# Substitutions in a minibinder against fructose-2,6-bisphosphatase

A binder pays for every polar group it strips of water unless it supplies a new partner. The site considered here, on a Bacillales fructose-2,6-bisphosphatase, mixed aromatic side chains with charges, amides and exposed backbone, so nonpolar contact had to be reconciled with hydrogen bonding.

Target sequence: MRIILIRHGQTDENKENRYLGHFDSPLNNTGREQVEGLVESLKKLEARGICYSSDLLRAVETSKIICHAFSLDLKVYPDLRELHFGDWDCHTYDELNEKNSVGLHRWISNPFEYSPPNGETLTELGARVDRWIKQNIFLNGGEDCLVVSHGGPIRWILSKWLLNDESQFWNVQNIRHGEGLILEVDVIRNIWKHKGNI

Starting binder sequence: MSEKERESKKRQKEHAKKLDKILEEFKKTKDFEKFEEKFKELLEEVHDPKDRKEFKKYAEKKAKSLPPDMGKALKRVTYANLYSF

Structure prediction before any mutation:
Amino acid sequence: MRIILIRHGQTDENKENRYLGHFDSPLNNTGREQVEGLVESLKKLEARGICYSSDLLRAVETSKIICHAFSLDLKVYPDLRELHFGDWDCHTYDELNEKNSVGLHRWISNPFEYSPPNGETLTELGARVDRWIKQNIFLNGGEDCLVVSHGGPIRWILSKWLLNDESQFWNVQNIRHGEGLILEVDVIRNIWKHKGNI
Amino acid sequence: MSEKERESKKRQKEHAKKLDKILEEFKKTKDFEKFEEKFKELLEEVHDPKDRKEFKKYAEKKAKSLPPDMGKALKRVTYANLYSF
Repeated sequence: MRIILIRHGQTDENKENRYLGHFDSPLNNTGREQVEGLVESLKKLEARGICYSSDLLRAVETSKIICHAFSLDLKVYPDLRELHFGDWDCHTYDELNEKNSVGLHRWISNPFEYSPPNGETLTELGARVDRWIKQNIFLNGGEDCLVVSHGGPIRWILSKWLLNDESQFWNVQNIRHGEGLILEVDVIRNIWKHKGNI
Repeated sequence: MSEKERESKKRQKEHAKKLDKILEEFKKTKDFEKFEEKFKELLEEVHDPKDRKEFKKYAEKKAKSLPPDMGKALKRVTYANLYSF
């Protein structure tokens, strides 16, 4: 089966280099333009199947533009949300580093064990993304689909499922807003291949 | 050593050389904004996960060996741009 994995379009918080978790920002004008450009690329791929999306507004707005262009059904899932950043939500690296440099760098060094205060660990994000994959990719028999999500879940999929090495989380590509990855999945053998970008 | 390993090591050396050049320019100009812009442009050329891992290791090691102000600047742009969501 083919999976087109898509990072939502830009928001103002993304433009300002802020960590953005559950804060429910809409696309900005650049974000909408990015998604319209992505639609043109998706036409060349003959995009088809169900569009799965995070239920956060920036992902829903992205997926609605796509689903309208291709007459696709949309299903939304909280399991595809970005990392819950808790108290760090909407802050820049510099703001967090000034306030608590030790806590920030401890998290960067070991995000599987540590979380942003009142947020979630990468282990917890991974568990919910893995649950979603098992239920919607493996159990539902492998029709082509699109998945609109965020930087964290996409990097988790690339590290855990594509590379079979979750320790690569910080090393895998963090695709740009409004970009996509073409993945091919043999659901019987659990073999994942990266076929291209956009 | 395979052909893929030789090409990867060549890319890693080219990435390191480009970062060193950006750092020398920053040393002369003290322009943090241009330094970060150039760093981001270089990072976008580093696609392969192994190359990104080696680039991060090089940048972190380099930051420790630089004068404190340059080391802090390099550490800041590395962390803000490589460990983002």

The 85-residue helical binder met the target through its second, third and fourth helices and its C-terminal tail. All structures and binding changes described here came from computation, not experiment. Each design was compared with its parent, the best design up to that point, and only an improvement was carried forward.

## K53S/Y79I

The pair K53S/Y79I was predicted to impair binding. In the binder's fourth helix, Tyr79 had rested against the target's Tyr93, His105 and Ile108, whereas isoleucine reached only Tyr93. In the third helix, Ser53 nearly lost the contact that lysine had made with target Asn171. Binder Tyr83 also lost its backbone hydrogen bond to target Tyr19. Either shortened side chain could have been responsible.

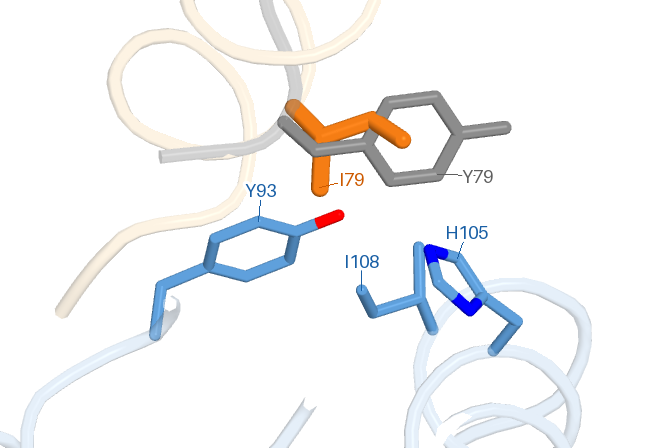
Y79I beside target Tyr93, His105 and Ile108, with the old side chain in gray, the new in orange and target residues in blue. Each close-up shows one of several predicted models, with close polar atoms joined by dashes; the discussion ignores those that don't recur across predictions.

## S84Q

With S84Q, the modelled interface improved. Serine in the binder's tail had offered only a backbone hydrogen bond to target Arg155. Glutamine kept it, lay against target Tyr19, and hydrogen-bonded to target Asn17, including its backbone. The longer side chain apparently reached a loop that serine could not. This design became the parent.

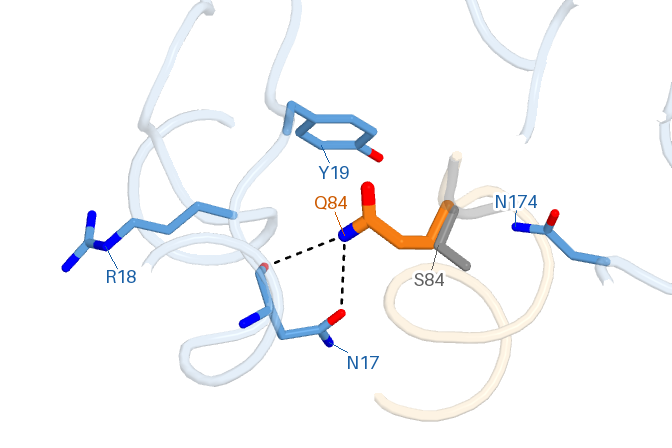
S84Q with target Asn17, Arg18, Tyr19 and Asn174.

## A80R/F85L

The calculation favored A80R/F85L. Like alanine, Arg80 in the fourth helix touched target Tyr93, but it added a salt bridge to Asp94 and a backbone hydrogen bond to Asn17. At the binder's C-terminus, leucine gave up target Trp107 while keeping the rest of the pocket (Glu82, Leu83, Phe85, Gly152, Phe169 and Trp170) and the backbone bond to Arg7. Charge pairing plausibly helped, although this comparison could not apportion credit. Both substitutions were carried forward.

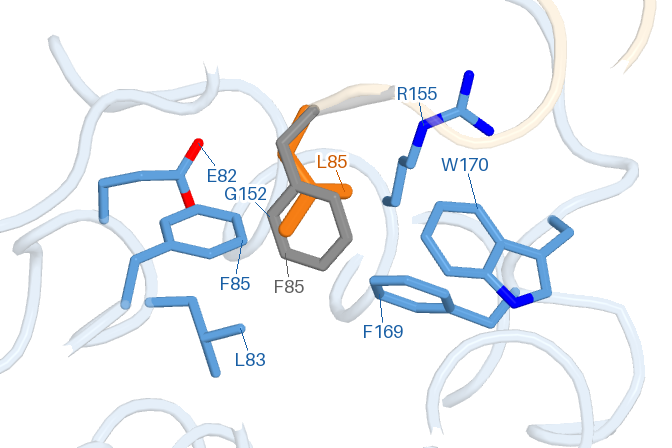
F85L among target Glu82, Leu83, Phe85, Gly152, Arg155, Phe169 and Trp170.

## L82Y

L82Y was predicted to stabilize the complex. From the fourth helix, leucine had only grazed target Trp170. Tyrosine lay against it and hydrogen-bonded to neighboring Asn171, so a ring bearing a polar tip seemed suited to this mixed surface. Other contacts shifted, including the loss of binder Lys56's bond to Asn171 and Arg80's to target Asn17. Tyr82 joined the parent.

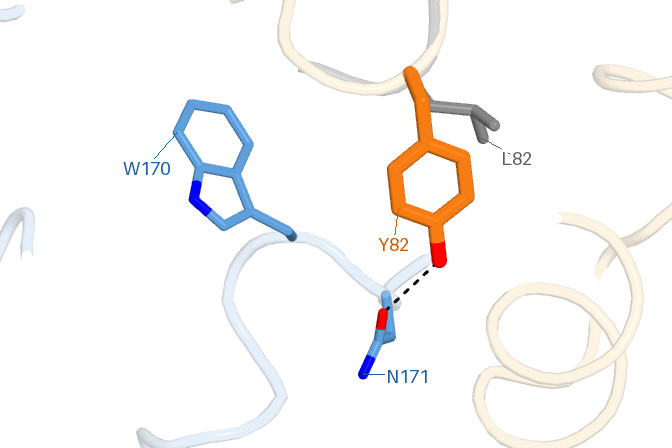
L82Y beside target Trp170 and Asn171.

## L85Y

L85Y made the binder less likely to bind, by the model. Tyrosine kept leucine's pocket contacts and added target Trp107, yet binder Arg52 lost its hydrogen bond to the backbone of target Val172, and binder Glu44 lay less closely against target Arg176. Accommodating the larger ring may have displaced the binder.

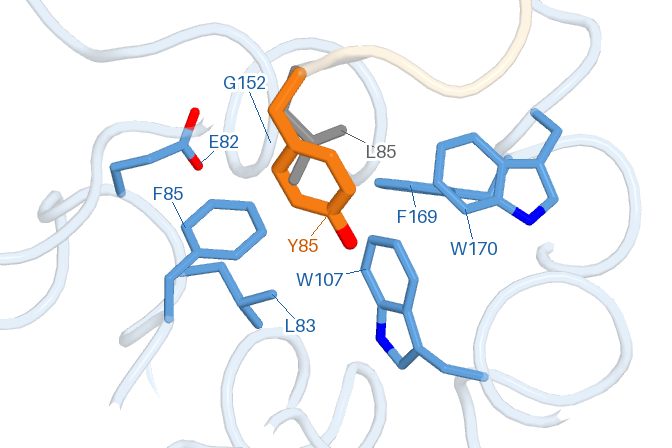
L85Y among target Glu82, Leu83, Phe85, Trp107, Gly152, Phe169 and Trp170.

## E36S/R52F

Under E36S/R52F, the modelled interface deteriorated sharply. Glu36, in the second helix, had scarcely met the target. Arg52, in the third, had run along target Asn171, Val172 and Gln173, hydrogen-bonding to the backbone of the first two. Phenylalanine, whose ring cannot donate such bonds, touched only Asn171. Position 52 was the likelier cause, though it was not isolated here.

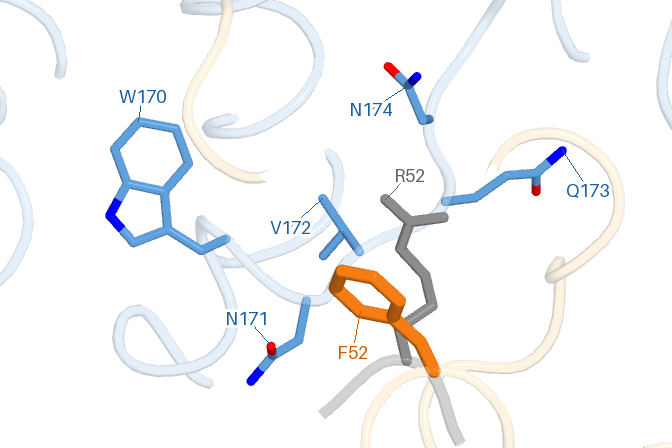
R52F beside the target segment from Trp170 to Asn174.

## Y79M

Y79M left predicted binding about the same, so the parent was retained. Methionine kept contact with target Tyr93 but lost His105. A flexible nonpolar side chain could apparently replace the ring, and the His105 contact seemed dispensable.

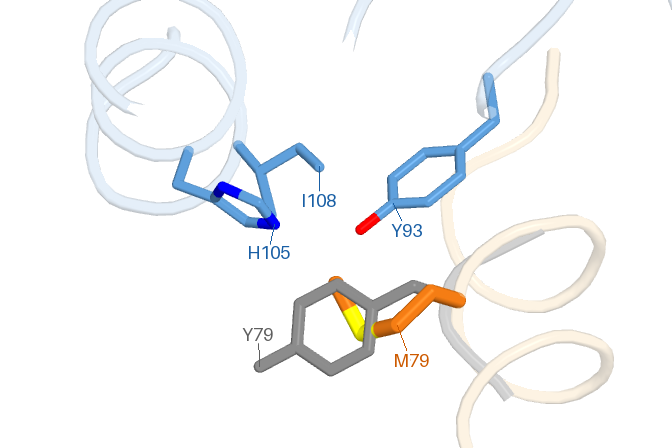
Y79M with target Tyr93, His105 and Ile108.

## Y79K

Y79K was strongly disfavored by the calculation. The model could not place this binder reliably, so no new contacts could be described. Lysine resembles methionine in length and flexibility, which suggested that its charge was the difficulty where tyrosine had covered target Tyr93 and His105.

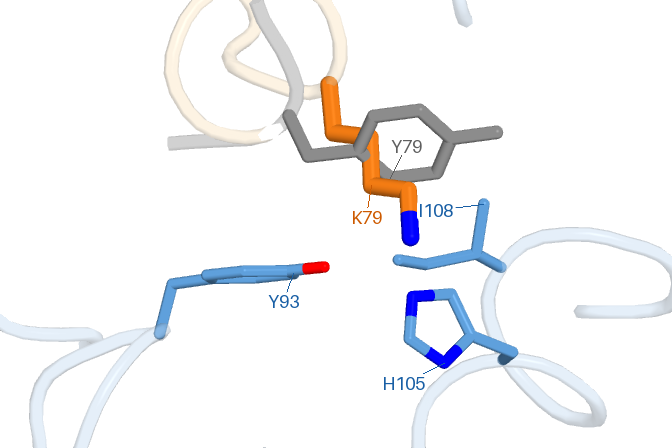
Y79K, superimposed on the parent's pose, with target Tyr93, His105 and Ile108.

## R80A/Q84K

The combination R80A/Q84K was predicted to destabilize the complex. Ala80 still touched target Tyr93 but could form no salt bridge with Asp94. Lys84 kept a hydrogen bond to target Asn17 while losing glutamine's hold on that residue's backbone and on Tyr19. A new bond from binder Lys40 to Asn17 evidently did not compensate, and the two substitutions' effects could not be separated.

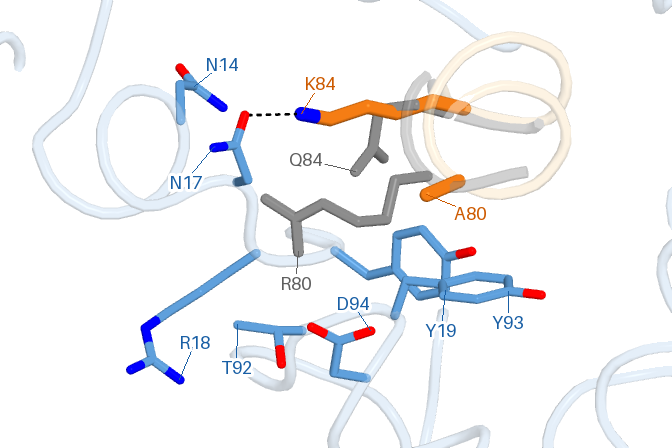
Q84K and R80A with target Asn14, Asn17, Arg18, Tyr19, Thr92, Tyr93 and Asp94.

## Y83F

After Y83F, the modelled interface was essentially unchanged. This tail residue still lay against target Ile108 and Trp170, and its backbone still bonded to Tyr19. The hydroxyl therefore seemed to contribute little. The parent kept its tyrosine.

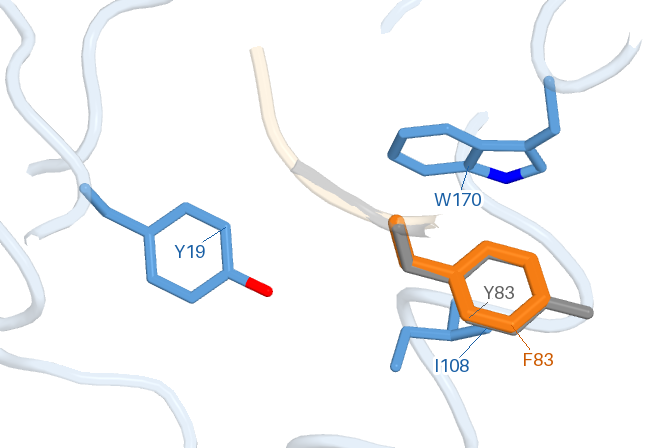
Y83F with target Tyr19, Ile108 and Trp170.

## R52Q

R52Q was predicted to impair binding severely. Glutamine touched only target Asn171 and made neither of arginine's bonds to the target backbone, while binder Gln84 lost its backbone bond to target Arg155. Arg52 had sat near Arg155, a potential repulsion, but its reach and hydrogen-bond donors apparently outweighed that cost in this parent.

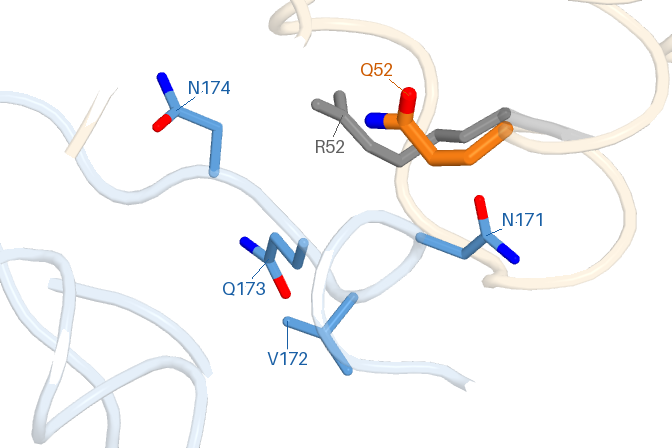
R52Q beside target Asn171, Val172, Gln173 and Asn174.

## R80S

By the model, R80S left the binder far less likely to bind. Serine retained contact with target Tyr93 but lost Asp94, and binder Arg52 and Gln84 also shed contacts. This single substitution supported a role for the salt bridge. The contacts did not clearly explain why the penalty exceeded that of R80A/Q84K.

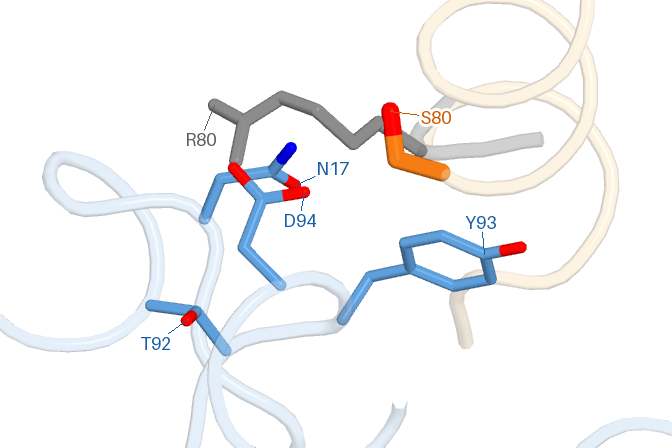
R80S with target Asn17, Thr92, Tyr93 and Asp94.

## P49I/L85W

The calculation heavily disfavored P49I/L85W. In the third helix, Ile49 traded proline's contacts with target Leu163 and Val172 for Gln168. Trp85 added target Tyr19, Trp107 and Leu125 to leucine's partners, but binder Arg52 lost its bond to the Val172 backbone, as it had with L85Y. Crowding of the pocket was plausible, although Ile49 may have shared the blame.

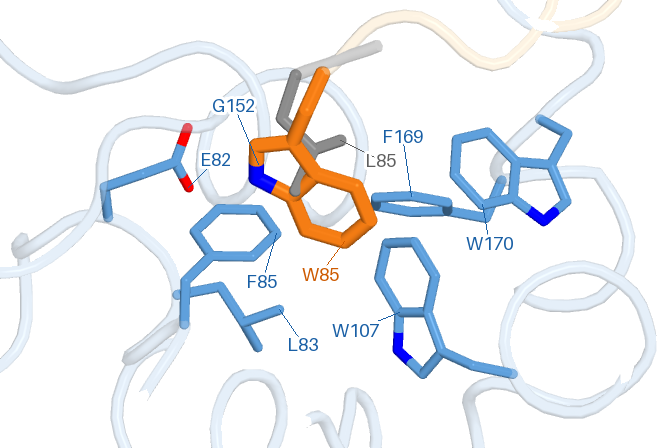
L85W among target Glu82, Leu83, Phe85, Trp107, Gly152, Phe169 and Trp170.

## Q84M

Q84M had no appreciable effect on predicted binding and was not kept. Methionine gave up the hydrogen bonds to target Asn17 but lay along Asn17, Arg18 and Tyr19, and its backbone still bonded to Arg155. Close contact with this loop could apparently substitute for polar bonding.

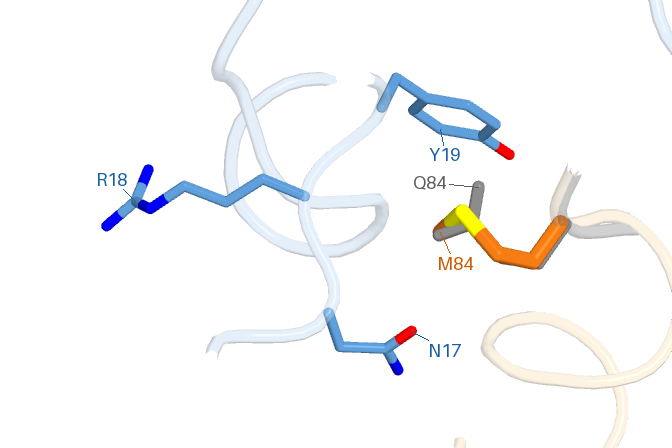
Q84M beside target Asn17, Arg18 and Tyr19.

## Q84I/L85Y

With Q84I/L85Y, the modelled interface deteriorated. The shorter, branched Ile84 lost target Asn17 and Tyr19, keeping only the backbone bond to Arg155. Tyr85 again reached target Trp107, with the same losses at binder Glu44 and Arg52. Since L85Y alone had been disfavored, any separate cost of isoleucine remained uncertain.

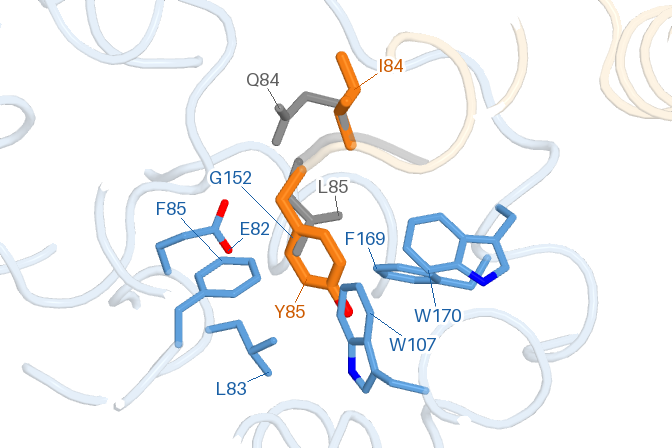
L85Y, made together with Q84I, among target Glu82, Leu83, Phe85, Trp107, Gly152, Phe169 and Trp170.

## P49E

P49E was neither favored nor disfavored by the calculation. Glutamate touched the same target residues as proline, namely Leu163, Asn171 and Val172, suggesting that the rigid ring was not essential and that a charge could be accommodated. Proline remained in the parent.

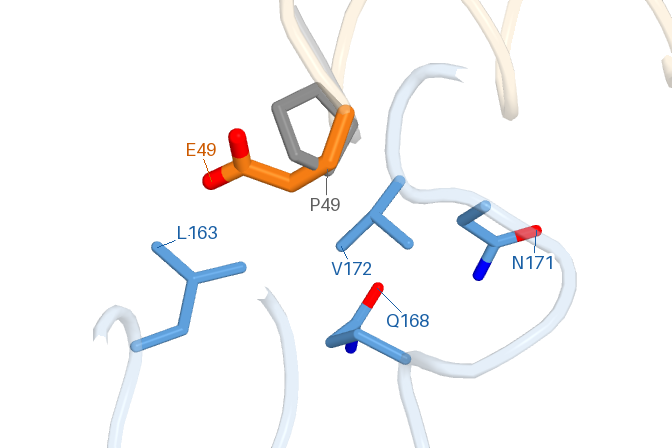
P49E with target Leu163, Gln168, Asn171 and Val172.

## L85Q

L85Q was predicted to destabilize the complex greatly. Glutamine kept the backbone bond to target Arg7 and found another to the backbone of Leu20, but it abandoned the target's Leu83, Phe85, Phe169 and Trp170. Binder Arg80 also lost its salt bridge, and binder Tyr82 its contact with Trp170. Vacating the nonpolar pocket probably loosened the adjoining helix.

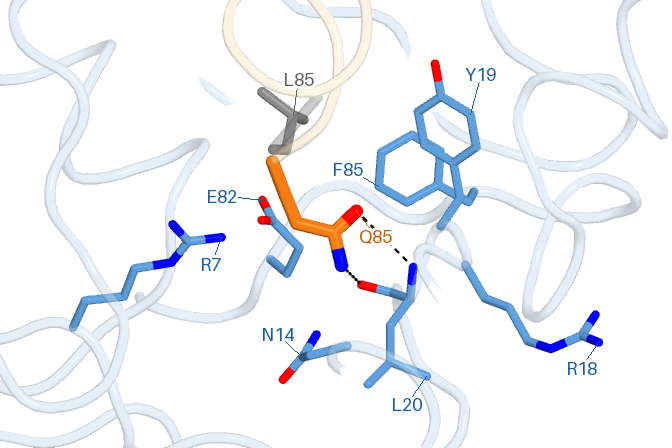
L85Q with target Arg7, Asn14, Arg18, Tyr19, Leu20, Glu82 and Phe85.

## E44M/R52S

E44M/R52S left the binder about as likely to bind, by the model, and was not adopted. In the second helix, Met44 exchanged glutamate's salt bridge with target Arg176 for contact along Asn174, Ile175 and Arg176. Ser52 lost Val172 and Gln173 but, unlike glutamine or phenylalanine, kept a hydrogen bond to the backbone of target Asn171. That bond, methionine's added contact, or both may have offset the loss of arginine.

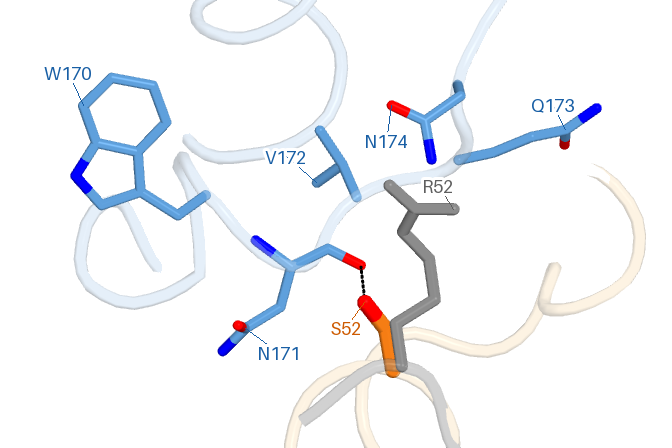
R52S beside the target segment from Trp170 to Asn174.

## The resulting binder

The best design carried A80R/L82Y/S84Q/F85L. It was predicted to bind far better than the starting design, and its interface was modelled with confidence.

Final binder sequence: MSEKERESKKRQKEHAKKLDKILEEFKKTKDFEKFEEKFKELLEEVHDPKDRKEFKKYAEKKAKSLPPDMGKALKRVTYRNYYQL

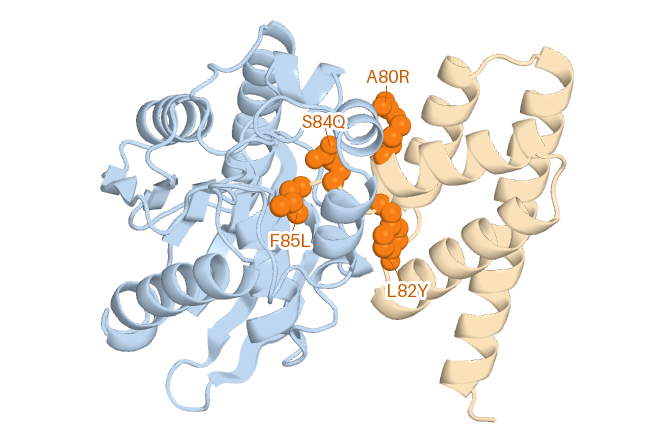
The final complex, with the target in pale blue, the binder in pale orange and the substituted side chains as orange spheres.

## What the target asked of a binder

The predictions favored an interface carried by the binder's fourth helix and tail. At binder position 85 they favored leucine in the largely nonpolar pocket, and argued against glutamine or the bulky tyrosine and, less certainly, tryptophan. Position 84 did best with a long, uncharged side chain, glutamine or methionine, reaching target Asn17 and Tyr19. Either tyrosine or phenylalanine served at 83, while tyrosine at 82 engaged both target Trp170 and Asn171.

Binder position 80 called for arginine opposite target Asp94, with small replacements disfavored. Position 79 accepted tyrosine or methionine against target Tyr93, but not lysine. Further along the interface, the predictions favored a hydrogen-bond donor at 52 able to engage the backbone of target Asn171: arginine, or serine when accompanied by Met44. Position 49 tolerated proline or glutamate. Throughout, the calculation disfavored designs that enlarged the residue in the pocket while loosening these other attachments.